A binding site made of exposed strands and their connecting loops poses a mixed chemical problem. Nonpolar side chains lie beside acids, bases and amides, so a binder that covers the greasy parts also takes water away from polar groups, which may then need new partners. Our example is such a site on a DUF1488 domain-containing protein from the Rhizobium/Agrobacterium group.

Target sequence: MTVSFPNAARSYDETKQRIRFLGHDGMFEVKFFLNIEALGLDRPVRDLSEADYLKAFDAMRAKILKVAERLYKSRGGNAVNLESSDF

Starting minibinder, 91 residues: MEEARRELLFYLYNYANGFAVLAESGQVSPAEFQEGKERLLRRILAEAEEVDDEELRAKARSFVERVKGLGLSEAIPAFIELYEWAYRRLQ

Co-folded model of the target and the binder:
């Protein structure tokens, strides 16, 4: 059971304050969500833009994908939430 | 509404792009492709019906009707068209 990430796409969800991205276990889609707090940005949310969050995600992507893979292996399912405590 | 529209477009892009990449890899059998396709199409319809956007719902329905009877080689171009369609709308 191994999830892969065929592209680098990600999208900011302002309403839920998280970043969505997608992985695949074979042909099965697995939704991933990263709470923006896990990015470790030390500024008030109102001072940060979508671009700031996505840039931070891109800089941290390798670590995020490793954590995502680990959590998927342990939890399974078609949706996995990554929180700051998972890092 | 705008957030729900953006979310659906993001997933349509990613679903279709991921399917096309994996299907073209040569690592997926026709049977695995068909099983995955049937599940994905049900997911696309369900998610599109939750969005209050007639263009997106109509696109999802049209796409599903187009590809549900197609085999792997015939479906790949349709998935490519879908992710390109979605990508243009995310710009």

All structures here are models, and every effect on binding is a prediction made by scoring them, with nothing measured.

The binder's first helix runs across the target from Asp13 and Arg20, past Leu22, to Met27, with one flank beside the Pro6 to Ala9 loop. Its second helix faces the target's Phe28, Glu29 and Lys31. Each step makes two binder mutations in the reference, meaning the best design so far, so an outcome belongs to the pair.

Step 1 introduces Y13E and N14S, and the design is predicted to bind worse. The binder's Tyr13 rests on the target's Ala9, whereas Glu13 finds no lasting partner. Ser14 lacks the hydrogen bond that Asn14 makes to the target's Asn7, and only grazes the surface. The binder's Asn17 and Val21 also let go of this loop, suggesting that the whole flank loosens.

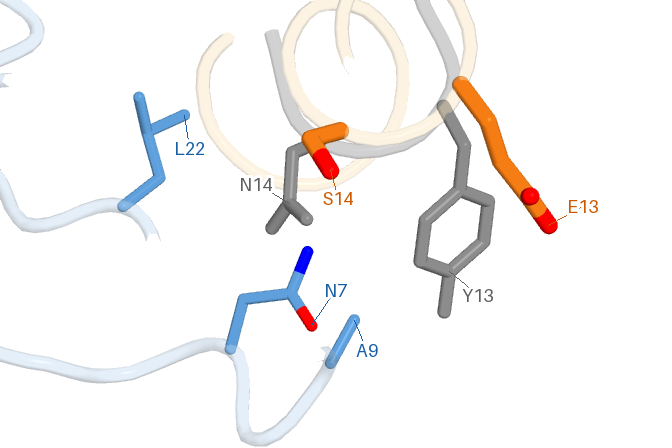
N14S and Y13E near the target's Asn7, Ala9 and Leu22, with old side chains in gray, new ones in orange and target residues in blue. Dashes in these pictures mark polar contacts in a single prediction; the text follows the consensus of the predictions, so the two can differ.

Step 2, F10E with E32V, is predicted to weaken binding greatly, and the model cannot place the binder with confidence. In the reference, the binder's Phe10 lies against the target's Ala9, Arg10, Ser11, Arg20 and Phe21, while its Glu32 only brushes the target's Met27. Replacing a well-packed ring with a charge that is costly to dehydrate is the likelier cause.

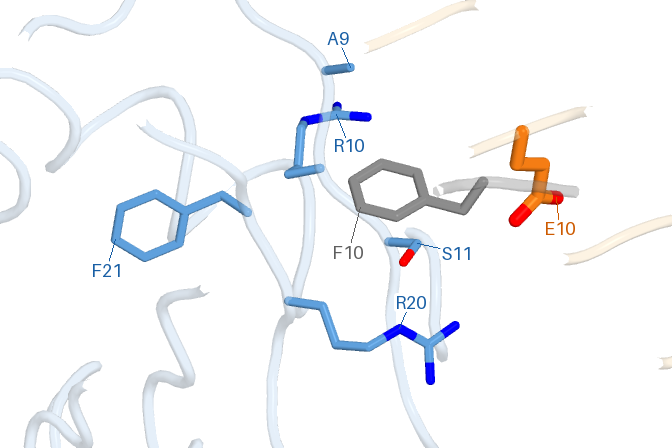
F10E with the target's Ala9, Arg10, Ser11, Arg20 and Phe21.

In step 3, E3D and E32D are predicted to destabilize the complex. Both keep the charge and remove a methylene group. The binder's Glu3 forms a salt bridge with the target's Arg20, despite lying against the like-charged Asp13. Asp3 loses that bridge and just skims the target's Thr15. Position 32 stays marginal, so lost reach at position 3 is a reasonable explanation.

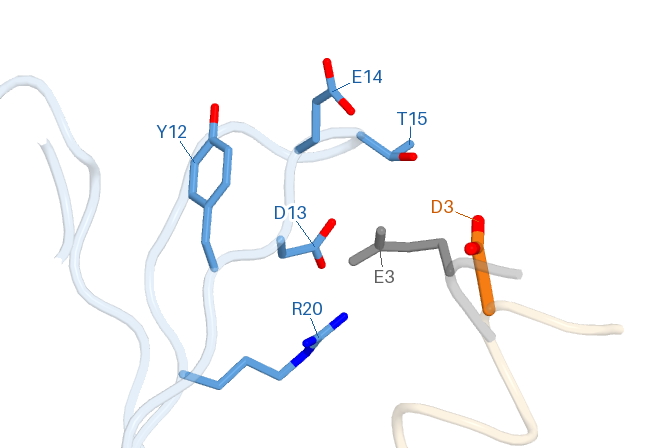
E3D beside the target's Asp13, Thr15 and Arg20.

Step 4 pairs N17A with R43Y and is predicted to bind much worse. Ala17 cannot keep the hydrogen bond from the binder's Asn17 to the target's Asn7. The binder's Arg43 holds the target's Glu29 by both a salt bridge and a backbone hydrogen bond; Tyr43 bonds to the target's Lys31 instead. Added loop contacts from the binder's Asn14 apparently do not compensate.

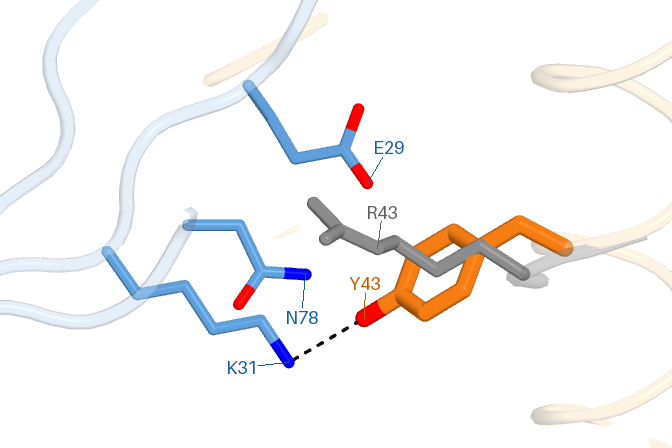
R43Y with the target's Glu29, Lys31 and Asn78.

With E7Y and L22Y in step 5, the complex is predicted to be strongly destabilized, and no reliable binding arrangement emerges. The binder's Glu7 normally forms a salt bridge with the target's Arg20, and the binder's Leu22 fits against the target's His24 and Met27. Lost charge pairing or crowding by the rings could be responsible.

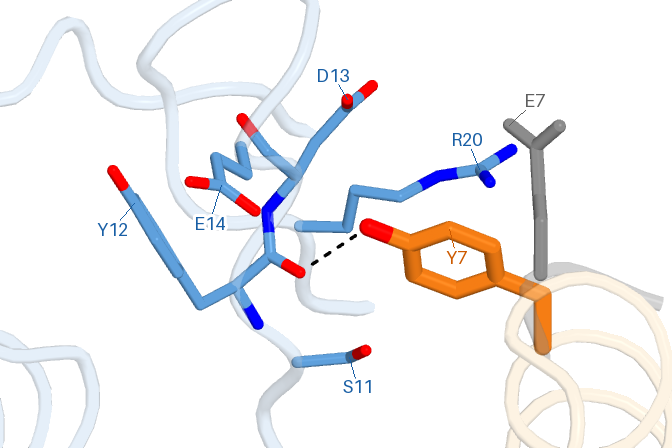
E7Y near the target's Ser11, Asp13 and Arg20.

Step 6 brings Y11W and F19H, which are predicted to strengthen binding. Like Tyr11, the binder's Trp11 packs against the target's Arg20, Leu22 and Lys31, but it also reaches the target's Phe21 and Phe33. A broad indole suits a surface built from nonpolar residues and the hydrocarbon stems of basic ones.

The binder's His19 keeps the contact that Phe19 has with the target's Met27 and adds a hydrogen bond to Glu29. These gains seem to outweigh some lost loop packing and the loss of the binder's Arg43 salt bridge. Both mutations enter the reference.

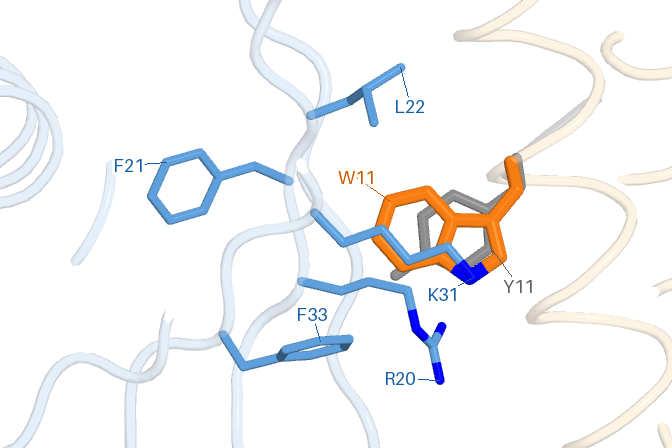
Y11W with the target's Arg20, Phe21, Leu22, Lys31 and Phe33.

Step 7 tries W11I and E47Y. Binding is predicted to weaken sharply, with the binder's placement left uncertain. Compact, branched isoleucine probably cannot cover what the binder's Trp11 covers, and tyrosine cannot reproduce the salt bridge from the binder's Glu47 to the target's Lys31.

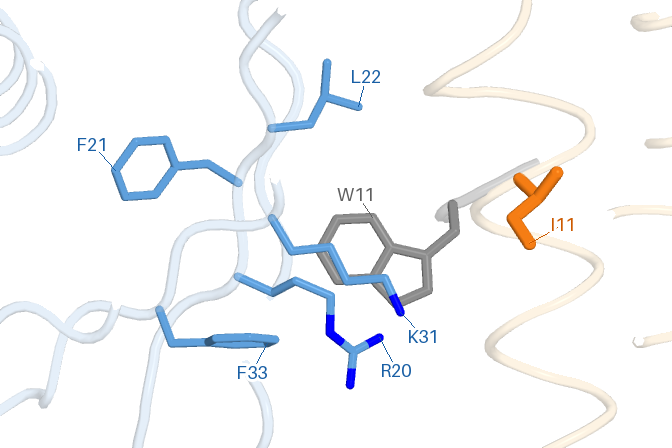
W11I with the target's Arg20, Phe21, Leu22, Lys31 and Phe33.

For step 8, F10M and H19R give a design predicted to bind far worse. The binder's Met10 keeps the target's Ser11 and Arg20 but loses Ala9, Arg10 and Phe21. The binder's Arg19 gains a salt bridge to the target's Glu29 and a bond to the Met27 backbone, giving up the packing of His19. Binder residues Glu3 and Arg6 lose their salt bridges too. Together with step 2, this suggests that position 10 needs a ring's shape as well as nonpolar character.

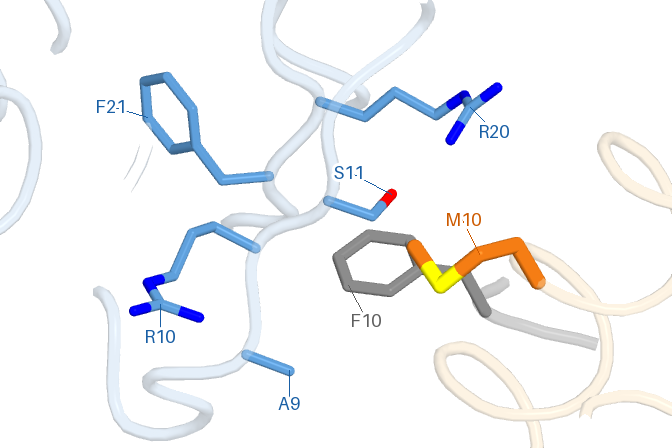
F10M with the target's Ala9, Arg10, Ser11, Arg20 and Phe21.

Step 9 combines N14S with N17Y and is predicted to stabilize the complex. Both binder asparagines give up their hydrogen bonds to the target's Asn7. Ser14 still touches the target's Leu22, Tyr17 packs against Asn7, and the binder's Tyr13 now both packs on Asn7 and hydrogen bonds to it. The smaller serine may leave room for the rings to close around the loop. N14S also appears in step 1, where Tyr13 is removed, so its value may depend on its neighbors. This design becomes the reference.

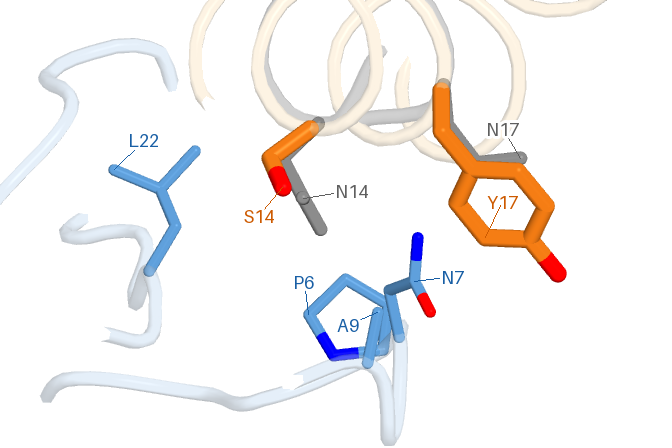
N14S and N17Y by the target's Pro6, Asn7, Ala9 and Leu22.

In step 10, E7D and R39F are predicted to leave binding about the same. The binder's Asp7 retains the salt bridge to the target's Arg20 and is no longer close to Asp13. The binder's Phe39 packs on the target's Phe28 as Arg39 does, but loses the hydrogen bond to the Met27 backbone. Either both changes are mild or they cancel. The reference stays.

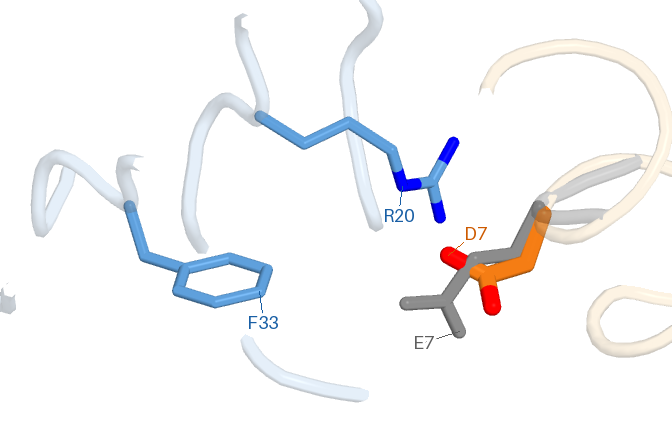
E7D with the target's Arg20 and Phe33.

Step 11, E3R with L40Q, is predicted to weaken binding. One might expect arginine to pair with the target's Asp13, but the binder's Arg3 hydrogen bonds to Thr15, and the bridge to Arg20 is gone. The binder's Gln40 packs on and bonds to the target's Glu29, which Leu40 scarcely reaches. As in step 3, the lost salt bridge is a plausible cost.

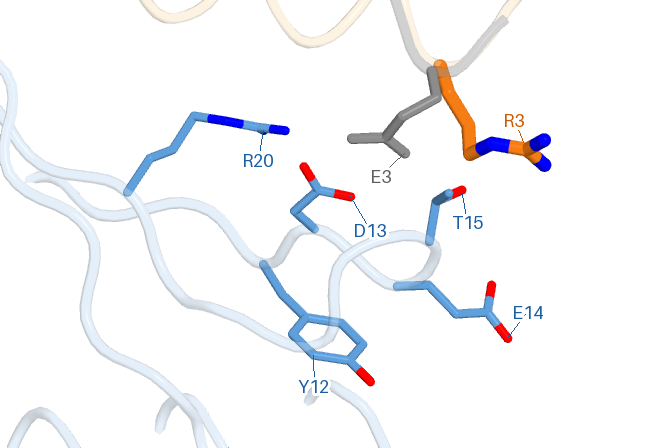
E3R beside the target's Asp13, Thr15 and Arg20.

A large drop in binding is predicted for step 12, Y13N with E47D. The binder's Asn13 makes no stable contact, abandoning the hold of Tyr13 on the target's Asn7 and Ala9. The binder's Asp47 still pairs with the target's Lys31. Suspicion therefore falls on the lost tyrosine, although the binder's Arg39 also loses its bond to the target backbone.

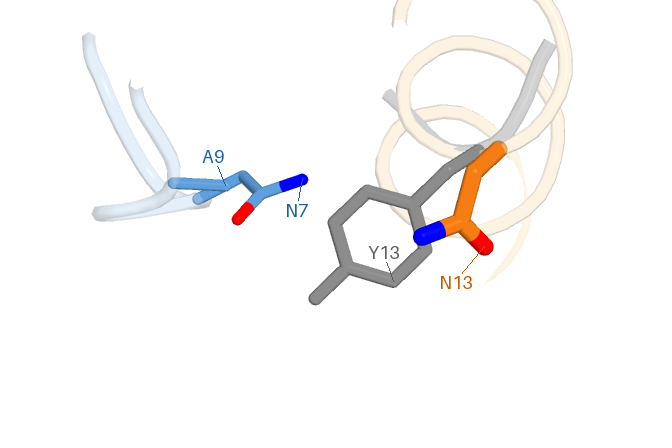
Y13N near the target's Asn7 and Ala9.

Step 13 makes W11F and G18S, predicted to destabilize the complex substantially. The binder's Phe11 keeps most of the tryptophan's partners but misses the target's Phe21. Ser18 packs against the target's His24, which the binder's Gly18 hardly touches, and the binder's Tyr13 loses its hydrogen bond to the target's Asn7. The smaller ring may cover too little, or the added side chain may nudge the helix out of place.

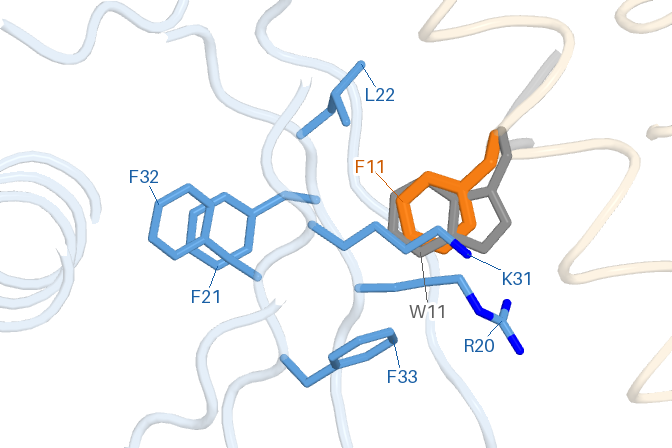
W11F among the target's Arg20, Phe21, Leu22, Lys31 and Phe33.

In step 14, Y17Q and L40W are predicted to bind much worse than the reference. Locally both look attractive: Gln17 keeps the tyrosine's contact with the target's Asn7 and adds a hydrogen bond, while Trp40 lies on the target's Met27 and Glu29. However, the binder's Tyr13 releases Asn7, and its Glu7 loses the bridge to the target's Arg20. New contacts can apparently cost more elsewhere than they earn.

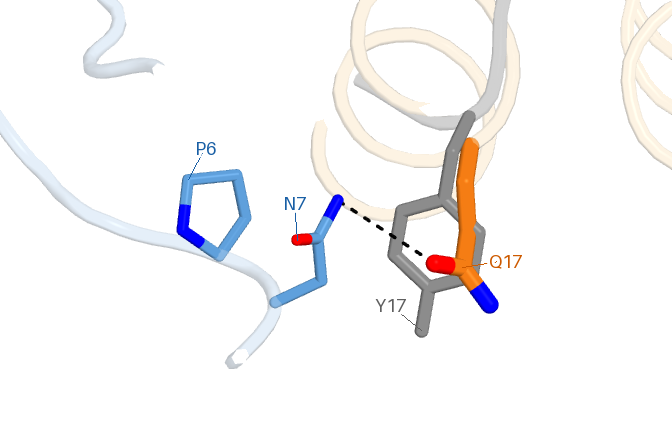
Y17Q next to the target's Pro6 and Asn7.

Step 15 joins V28I to R43Y and is predicted to weaken binding. The binder's Ile28 touches the target's Met27 just as Val28 does, though the binder's Phe33 loses that contact. Tyr43 again trades the hydrogen bond to the target's Glu29 backbone for one to Lys31, and the binder's Glu47 loses its salt bridge to that lysine. The exchange seems unfavorable, even though it removes a positive charge near Lys31.

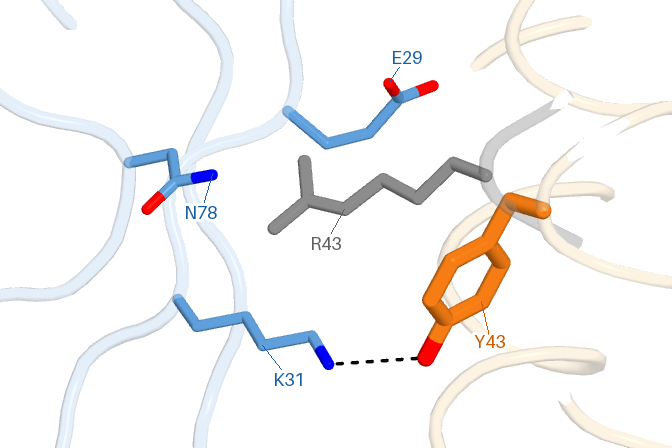
R43Y with the target's Glu29, Lys31 and Asn78.

E3Y and Y17L, in step 16, are predicted to destabilize the complex greatly. Tyr3 has no consistent partner, so position 3 again loses its bridge to the target's Arg20. Leu17 still touches the target's Asn7, but the binder's Tyr13 no longer does. Along with step 14, this suggests that the ring at 17 helps hold Tyr13 in place.

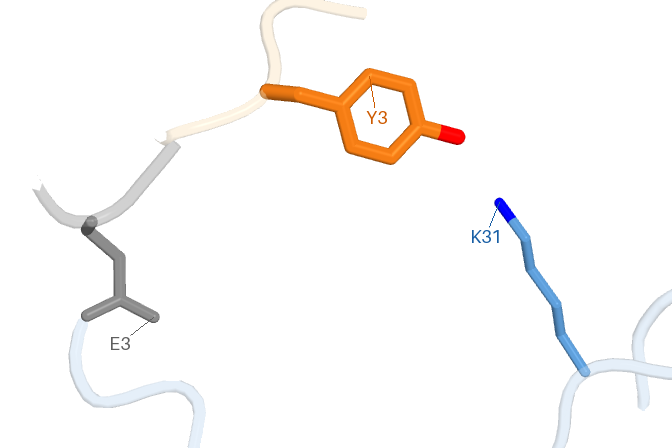
E3Y with the target's Lys31, the old binder overlaid on the new pose.

Step 17 tests E7W and W11F. The design is predicted to bind far worse, and its position on the target is too uncertain to read contacts from. Both original binder residues lie against the target's Arg20, so removing the acid and shrinking the ring may undermine the same patch.

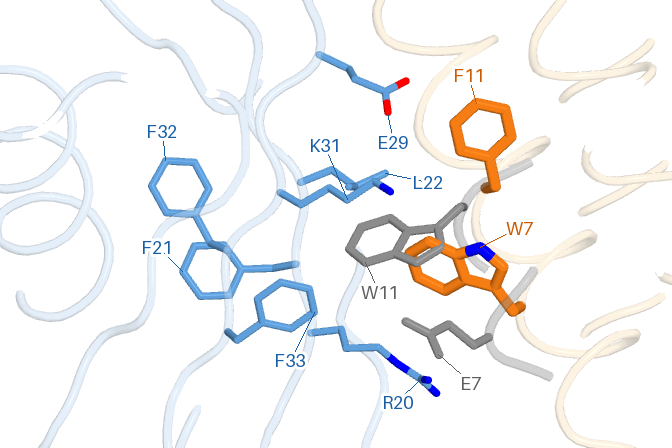
W11F and E7W near the target's Arg20, Phe21, Leu22, Lys31 and Phe33.

In step 18, E7D and R43H are predicted to destabilize the complex. The binder's Asp7 keeps its bridge to the target's Arg20, as in step 10. The binder's His43 makes no persistent contact, losing the arginine's hydrogen bond to the target's Glu29 backbone. The shorter reach at 43 is the more probable cause.

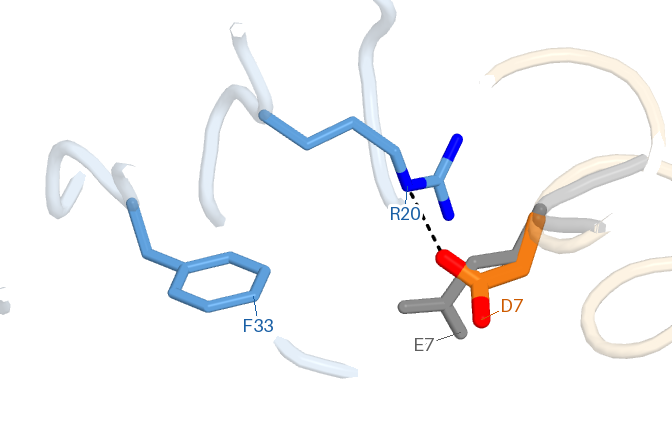
E7D with the target's Arg20 and Phe33.

The best design overall is the reference from step 9, carrying Y11W, N14S, N17Y and F19H. It is predicted to bind far better than the starting design, and its interface is modelled with confidence.

Final sequence: MEEARRELLFWLYSYAYGHAVLAESGQVSPAEFQEGKERLLRRILAEAEEVDDEELRAKARSFVERVKGLGLSEAIPAFIELYEWAYRRLQ

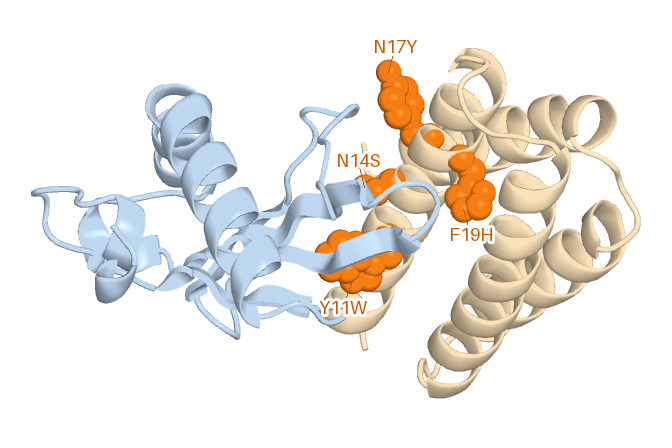
The whole final complex, with the target in pale blue, the binder in pale orange and side chains that differ from the start as orange spheres.

What does this target want? With the caution that mutations come in pairs, the predictions favor an aromatic center on the binder's first helix: Phe10 spanning the target's Ala9 to Phe21 patch, and Trp11 covering the surface from Arg20 to Phe33. At the target's Asn7, they favor binder tyrosines at 13 and 17 with a small Ser14 alongside. At the target's Met27 and Glu29, they favor the binder's His19, a ring that can both pack and hydrogen bond.

Around this center, the predictions favor polar side chains of the right reach. The target's Arg20 takes a glutamate at binder position 3 and an acid at 7, where aspartate also appears to serve. The binder's Arg43 reaches the target's Glu29 backbone, and an acid at binder position 47 pairs with the target's Lys31.

The changes to avoid, by these predictions, are shrinking or removing the rings at binder positions 10, 11, 13 and 17, putting aromatics in place of the acids, and replacing Arg43 with tyrosine or histidine. A new hydrogen bond or a larger side chain should be weighed against what it displaces across the rest of the interface.